# Mutations in a minibinder against a PemK/MazF family toxin

This site on a type II toxin-antitoxin system PemK/MazF family toxin poses a mixed chemical problem. Leucine, isoleucine and valine lie beside threonines and positively charged arginines, so a binder has to cover nonpolar surface while accommodating polar groups that would otherwise face water. All structures and outcomes here come from computing and comparing predicted complexes, and none is measured.

Target sequence: MGTAVNRGEIWLAHVGKKRRPVLILTRSEVLEVRDLVTVAEVTTSIRGLTVEVKIDHVVVGLDSPSVINCDGLHTVTQASLTGPIGRASEDVMREVCSAINQAVGC

Starting binder, 76 residues: GSEEEEKELEREFKREFREFLKEALKHASSYEELEKAFEKFLENFLKEYGLESISEDMYEYALTLFFVMADLHELN

This is the structural model for those sequences.
Amino acid sequence: MGTAVNRGEIWLAHVGKKRRPVLILTRSEVLEVRDLVTVAEVTTSIRGLTVEVKIDHVVVGLDSPSVINCDGLHTVTQASLTGPIGRASEDVMREVCSAINQAVGC
Amino acid sequence: GSEEEEKELEREFKREFREFLKEALKHASSYEELEKAFEKFLENFLKEYGLESISEDMYEYALTLFFVMADLHELN
Repeated sequence: MGTAVNRGEIWLAHVGKKRRPVLILTRSEVLEVRDLVTVAEVTTSIRGLTVEVKIDHVVVGLDSPSVINCDGLHTVTQASLTGPIGRASEDVMREVCSAINQAVGC
Repeated sequence: GSEEEEKELEREFKREFREFLKEALKHASSYEELEKAFEKFLENFLKEYGLESISEDMYEYALTLFFVMADLHELN
């Protein structure tokens, strides 16, 4: 019926005061059995921090330079997502995983 | 004040939770094991601080990190 949510895709989710792009972090096989999905914010508010991972905004269909904010993690339901609107590269996903580990201290 | 005390509690919760999660991930061999440890952490925190519950924000912080880190460690 609908489009399945997959890790590495960029979707729209309501986070904070408005809907914004988010990066899907949850492994795709887990999403087959779990309603909840963990996401990272995608934002144009770039501060130059190590927890920010740059993306090629043209490739993912965004109008402005954007970063994945690995300190801006959220858990939402799959039903709350609209999209997909794009997909991050494997290189970006590797950087995101590294940044999350550093941000959490785990 | 009371607002300052709640902010202090939230900071302490986040600090203790990150330390808990770091240690639990060294030893957990399954998702179920980590989940049980998470539940025990919450119970102990509530007892330590004399609380009936933690805030929604504290719980969502912990749940999000739990899911992310369990997934990054490929626990099943």

The binder engages mainly through its third helix. Its Val68, Met69 and Leu72 meet a largely nonpolar patch that includes target Ile100 and Val104. Binder Thr64 hydrogen-bonds to target Thr75, binder Phe67 lies against target Leu36, and binder Asp71 forms salt bridges with target Arg7 and Arg27. Each candidate is made from the best design so far, called the current lead, which is initially the starting binder.

(1) The first candidate has tryptophan in place of Tyr31 and glutamate in place of Phe67. Tyr31, in helix 2, grazes target Arg34, while Phe67 rests against target Arg34, Leu36 and Thr75. In the prediction, this variant may well bind less tightly than the current lead. No reliable bound arrangement emerges. A charge beside target Leu36 could be costly, but the two mutations cannot be separated.

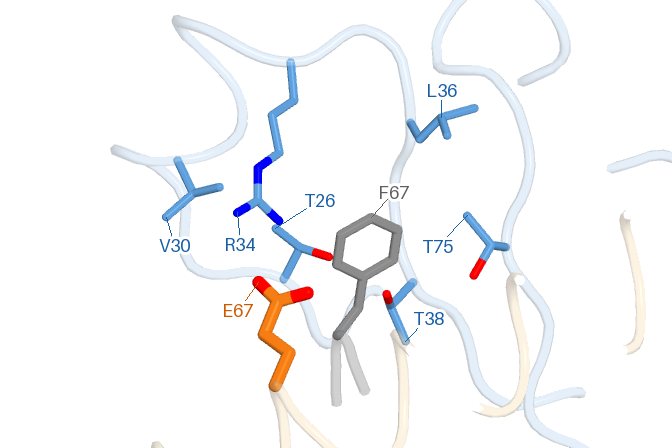
Glutamate (orange) in place of binder Phe67 (gray), with target residues including Arg34, Leu36 and Thr75 in blue. Dashes in these pictures mark polar contacts in a single prediction; the description keeps to bonds found in a majority of the models.

(2) Threonine in place of Phe67 is combined with tryptophan in place of Leu75. The first removes the ring that covers target Leu36, and the second alters a loop residue whose backbone hydrogen-bonds to target Arg27. Predicted affinity decreases relative to the current lead. The binder's placement is uncertain, so no particular contact explains the loss.

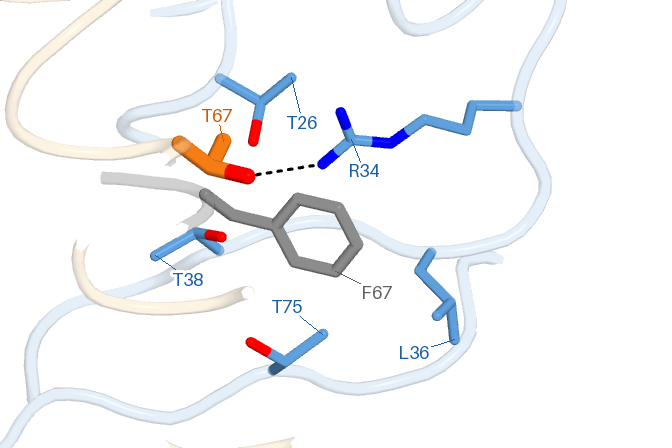
Threonine in place of binder Phe67, near target Arg34, Leu36, Thr38 and Thr75.

(3) This candidate has tyrosine in place of both Phe67 and Leu75, the residues that meet target Leu36 and Arg27, respectively. Computationally, it binds unfavorably compared with the current lead. Its contacts cannot be assigned with confidence. The added hydroxyl at position 67 may lack a partner, although the new ring in the loop could equally be responsible.

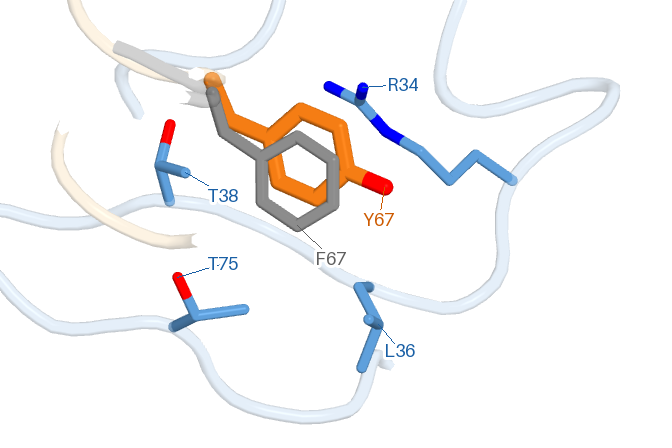
Tyrosine in place of binder Phe67, with target Arg34, Leu36, Thr38 and Thr75.

(4) Serine in place of Leu65 changes a helix 3 residue that only brushes target Leu73 and Val104. Taken alone, the mutation is predicted to weaken binding relative to the current lead. The complex has no dependable geometry. Since the original contact is so light, leucine may serve partly to support the binder's own fold, which a small polar residue would do less well.

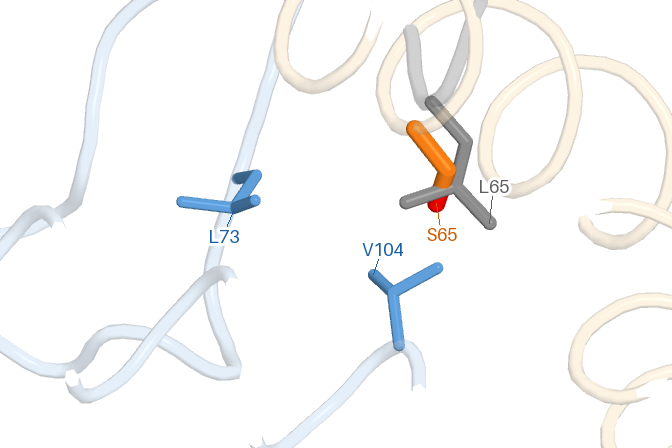
Serine in place of binder Leu65, beside target Leu73 and Val104.

(5) Tryptophan in place of Phe67 accompanies glutamate in place of Asp71. The phenylalanine contacts target Arg34, Leu36 and Thr75, and the aspartate pairs with target Arg7 and Arg27 while hydrogen-bonding to the latter's backbone. Modelled affinity falls below that of the current lead, and the interface is poorly defined. Both side chains grow while keeping their chemical class, which suggests crowding at one or both positions.

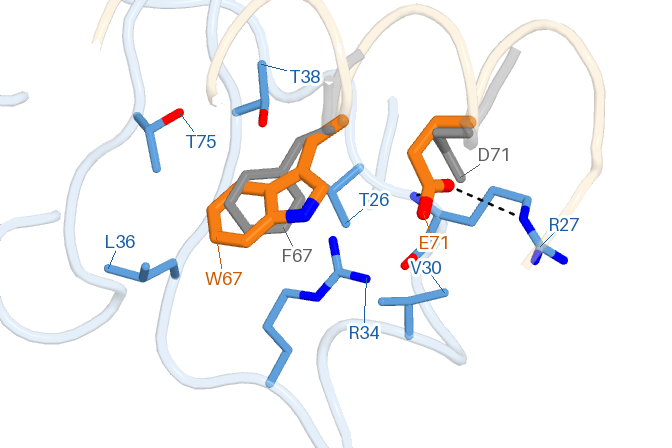
Tryptophan in place of binder Phe67 and glutamate in place of Asp71, with target Arg27, Arg34, Leu36 and Thr75.

(6) Leucine in place of Phe67 removes the aromatic ring from target Arg34, Leu36 and Thr75. In the computation, this binder binds far more favorably than the current lead, and it becomes the new lead. Leu67 sits against target Leu36 and Thr38. Elsewhere, binder Tyr31 now rests on target Arg34, and binder Asn76 hydrogen-bonds to target Arg27. A smaller, branched hydrocarbon probably fits this surface better than a flat ring, letting neighboring parts of the binder settle.

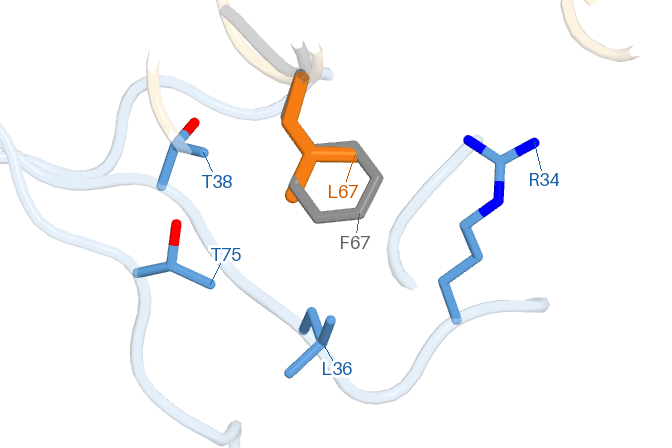
Leucine in place of binder Phe67, with target Arg34, Leu36, Thr38 and Thr75.

(7) With Leu67 carried forward, this candidate adds phenylalanine in place of Leu63 and glutamine in place of Asp71. Leu63, in helix 3, has no persistent target contact, whereas Asp71 lies against target Thr26 and holds target Arg27 by a salt bridge and a backbone hydrogen bond. The variant is expected to bind far less tightly than the current lead. No trustworthy placement is found. Loss of the charge pair is a plausible cause, though the phenylalanine may contribute.

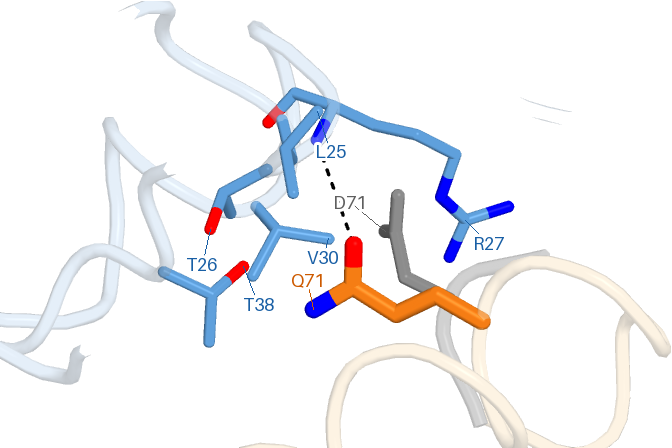
Glutamine in place of binder Asp71, near target Leu25, Thr26 and Arg27.

(8) Arginine in place of Leu63 puts a charge at a position that does not steadily touch the target. Computed affinity decreases relative to the current lead. Arg63 makes only glancing contact with target Leu36 and Thr75. Those contacts do not explain the decline, which might reflect repulsion from an arginine-rich site or poorer packing within the binder.

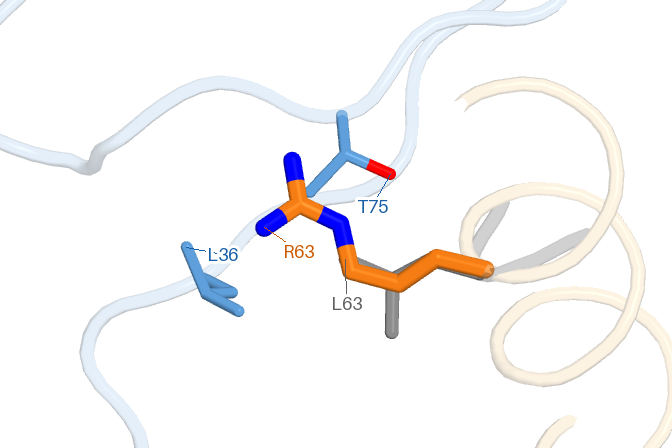
Arginine in place of binder Leu63, with target Leu36 and Thr75.

(9) Valine in place of Met69 shortens a helix 3 side chain that spans target Val104 and Cys106. Computationally, this binder compares very unfavorably with the current lead. Val69 keeps the contact with target Val104 but loses Cys106, and a gained contact between binder Leu72 and target Ile100 does not compensate. Methionine's length and flexibility appear to matter for reaching the end of the target chain.

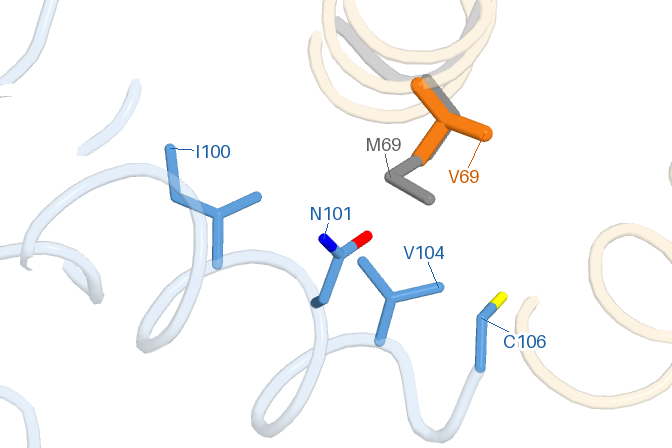
Valine in place of binder Met69, beside target Ile100, Asn101, Val104 and Cys106.

(10) Methionine in place of Val68 lengthens a central helix 3 residue seated against target Thr38 and Ile100. On its own, this mutation is predicted to make binding much weaker than in the current lead. The binder cannot be positioned reliably. The space that holds valine may be too shallow for a longer side chain.

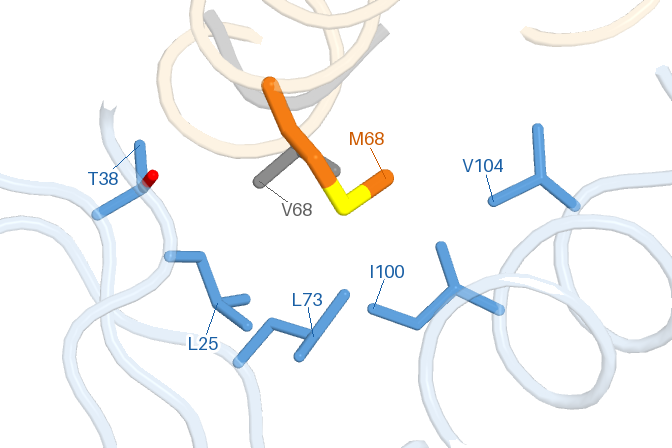
Methionine in place of binder Val68, among target Leu25, Thr38, Leu73, Ile100 and Val104.

(11) Alanine in place of Val68 trims the side chain facing target Thr38 and Ile100 to one methyl group. Predicted affinity drops sharply relative to the current lead. Ala68 only skims target Thr38 and Leu73, and binder Leu67 loses its contact with target Thr38, although binder Leu72 gains one with target Ile100. Together with candidate 10, this suggests a closely sized pocket that alanine underfills and methionine overfills.

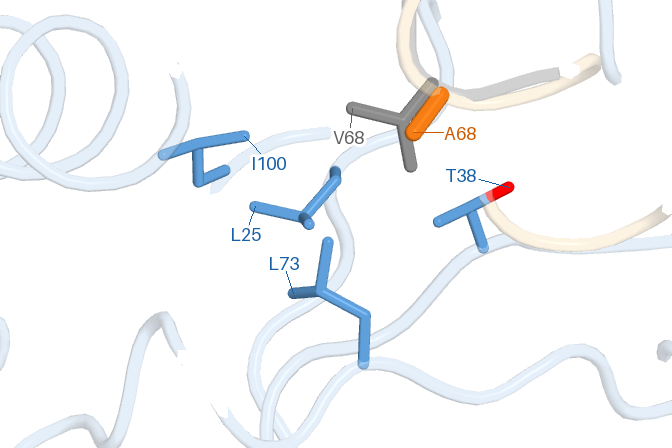
Alanine in place of binder Val68, among target Leu25, Thr38, Leu73 and Ile100.

(12) Serine in place of Glu60 removes a helix 3 carboxylate that lightly touches target His74 and Thr75. As modelled, the candidate binds comparably to the current lead, which is retained. Ser60 makes no lasting contact with the target. The glutamate probably remains mostly in water at the rim and adds little to the interface.

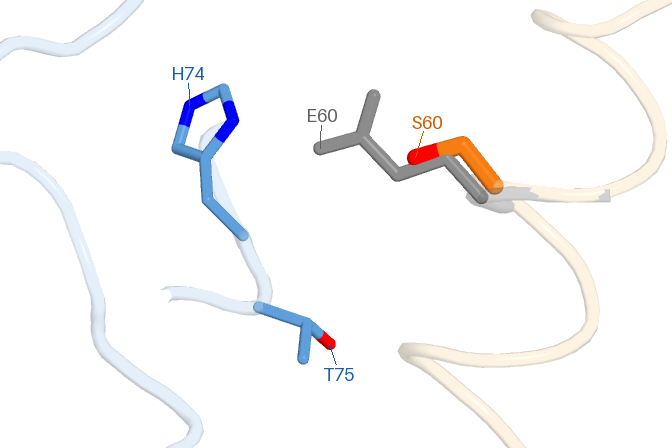
Serine in place of binder Glu60, with target His74 and Thr75.

(13) Glutamine in place of Asp71, now the sole mutation, neutralizes the binder's salt-bridge partner for target Arg27. Taken alone, it may well loosen predicted binding relative to the current lead. Gln71 still lies against target Thr26 and Arg27, and it hydrogen-bonds to the backbone of target Leu25 and Arg27. The binder loop's backbone hydrogen bond to that arginine shifts from Leu75 to Asn76. Neutral hydrogen bonds apparently do not make up for the lost charge pair.

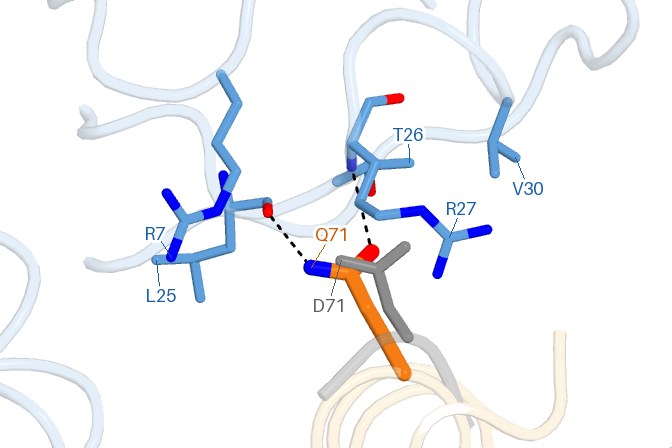
Glutamine in place of binder Asp71, with target Arg7, Leu25, Thr26 and Arg27.

(14) This candidate has phenylalanine in place of the binder's own Leu25 and isoleucine in place of Leu65. The first leucine, in helix 1, grazes target Cys106, and the second now rests on target Val104. Expected affinity is greatly reduced relative to the current lead. Phe25 has no stable target contact, while Ile65 stays on target Val104. Binder Asp71 gains a salt bridge to target Arg7, but binder Val68 loses contact with target Ile100. Either mutation might shift helix 3 enough to disturb the central packing.

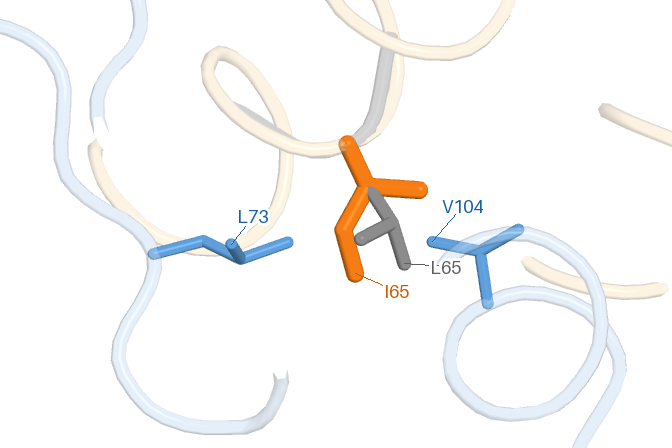
Isoleucine in place of binder Leu65, beside target Leu73 and Val104.

(15) Leucine in place of Glu60 is paired with serine in place of Glu74. Glu60 brushes target His74 and Thr75, and Glu74, in the terminal loop, brushes target Arg27. Computationally, this binder binds far less favorably than the current lead. Leu60 makes no steady contact, and Ser74 remains marginal. Binder Asp71 gains the salt bridge to target Arg7, but binder Tyr31 and Leu65 lose their packing against target Arg34 and Val104, respectively. Removing two negative charges may weaken attraction to this site, although candidate 12 suggests that the charge at position 60 is dispensable by itself.

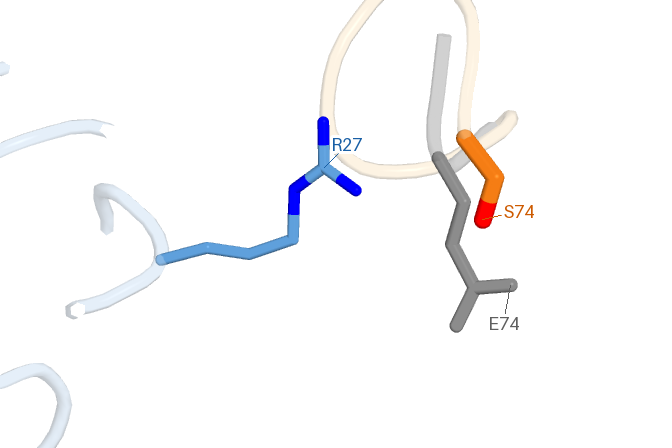
Serine in place of binder Glu74, with target Arg27.

(16) Arginine in place of Met69 comes with glutamate in place of Asp71. The methionine covers target Val104 and Cys106, and the aspartate pairs with target Arg27. This variant is predicted to bind much less tightly than the current lead. No convincing complex results. Burying a charge on the nonpolar patch could be costly, and a longer acid could misplace its carboxylate, but neither effect is isolated.

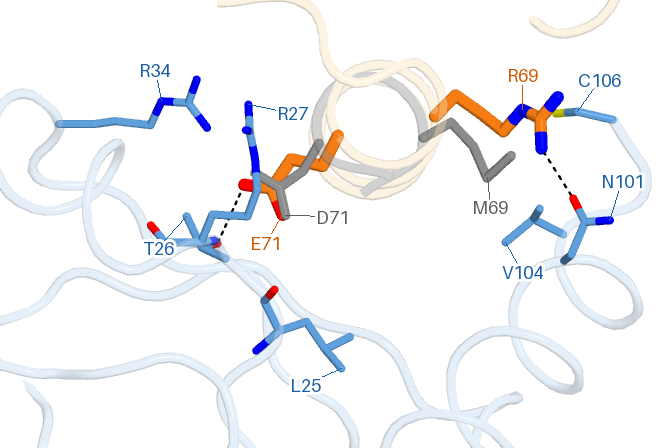
Arginine in place of binder Met69 and glutamate in place of Asp71, with target Thr26, Arg27, Val104 and Cys106.

(17) Lysine in place of Arg18 is combined with alanine in place of Phe38. Arg18, in helix 1, only just reaches target Val104 in the current lead, and binder Phe38, in helix 2, has no consistent target contact. Predicted affinity increases, and the candidate becomes the lead with both mutations. Lys18 lies against target Val104, and binder Lys22 and Leu72 gain contacts with target Gly105 and Ile100, respectively, while binder Tyr31 loses its packing against target Arg34. Lysine's methylene chain may suit the valine, or removing the ring may let the helices repack, so neither mutation can take the credit alone.

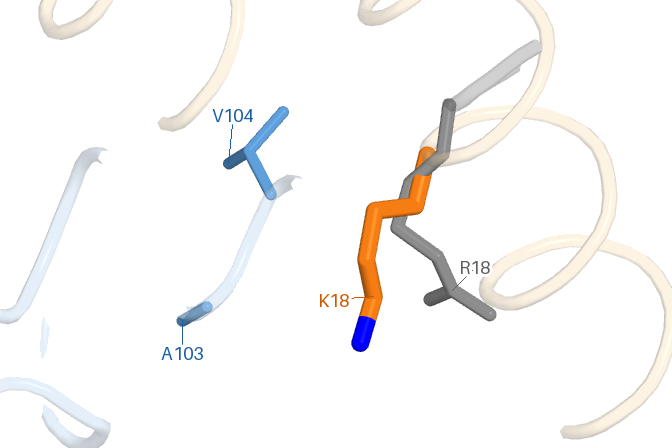
Lysine in place of binder Arg18, beside target Ala103 and Val104.

Candidate 17 is the best design overall and is predicted to bind far better than the starting binder. It carries lysine in place of Arg18, alanine in place of Phe38 and leucine in place of Phe67.

Final sequence: GSEEEEKELEREFKREFKEFLKEALKHASSYEELEKAAEKFLENFLKEYGLESISEDMYEYALTLFLVMADLHELN

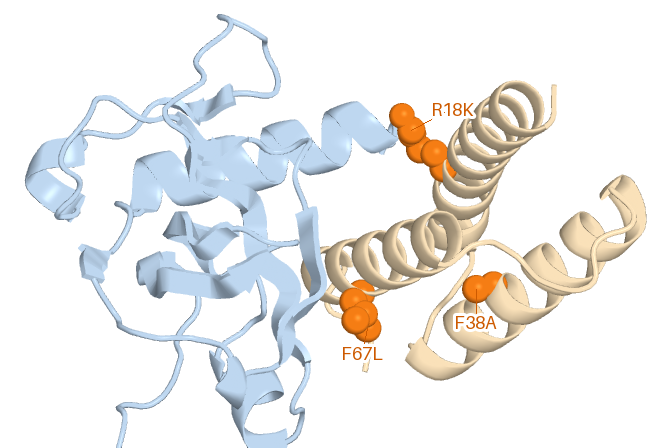
The whole final complex, with the target in pale blue, the binder in pale orange and the side chains that differ from the start as orange spheres.

Against this target, the predictions favor a helix with closely sized nonpolar side chains. They prefer leucine to phenylalanine at binder position 67, against target Thr38, and valine at 68, against target Thr38, Leu73 and Ile100. At 69 they prefer methionine, long enough to span target Asn101, Val104 and Cys106. Leucine at 65 adds cover for target Val104, as does lysine at 18, which is supported only in combination with alanine at 38. Binder Leu72, on target Cys97 and Ile100, and His73, on target Cys106, extend the modelled packing, though neither is varied.

At the polar edges, the predictions favor aspartate at binder position 71, which engages both the charge and the backbone of target Arg27. The modelled interface also keeps hydrogen bonds from the binder's Leu75 backbone to that arginine and from the unvaried Thr64 to target Thr75. Binder position 60 tolerates serine. Single mutations argue against alanine or methionine at 68, valine at 69, serine at 65, arginine at 63 and a neutral amide at 71. Paired mutations, less conclusively, discourage polar or larger aromatic residues at 67, arginine at 69, glutamate at 71 and removal of the acids at 60 and 74 together.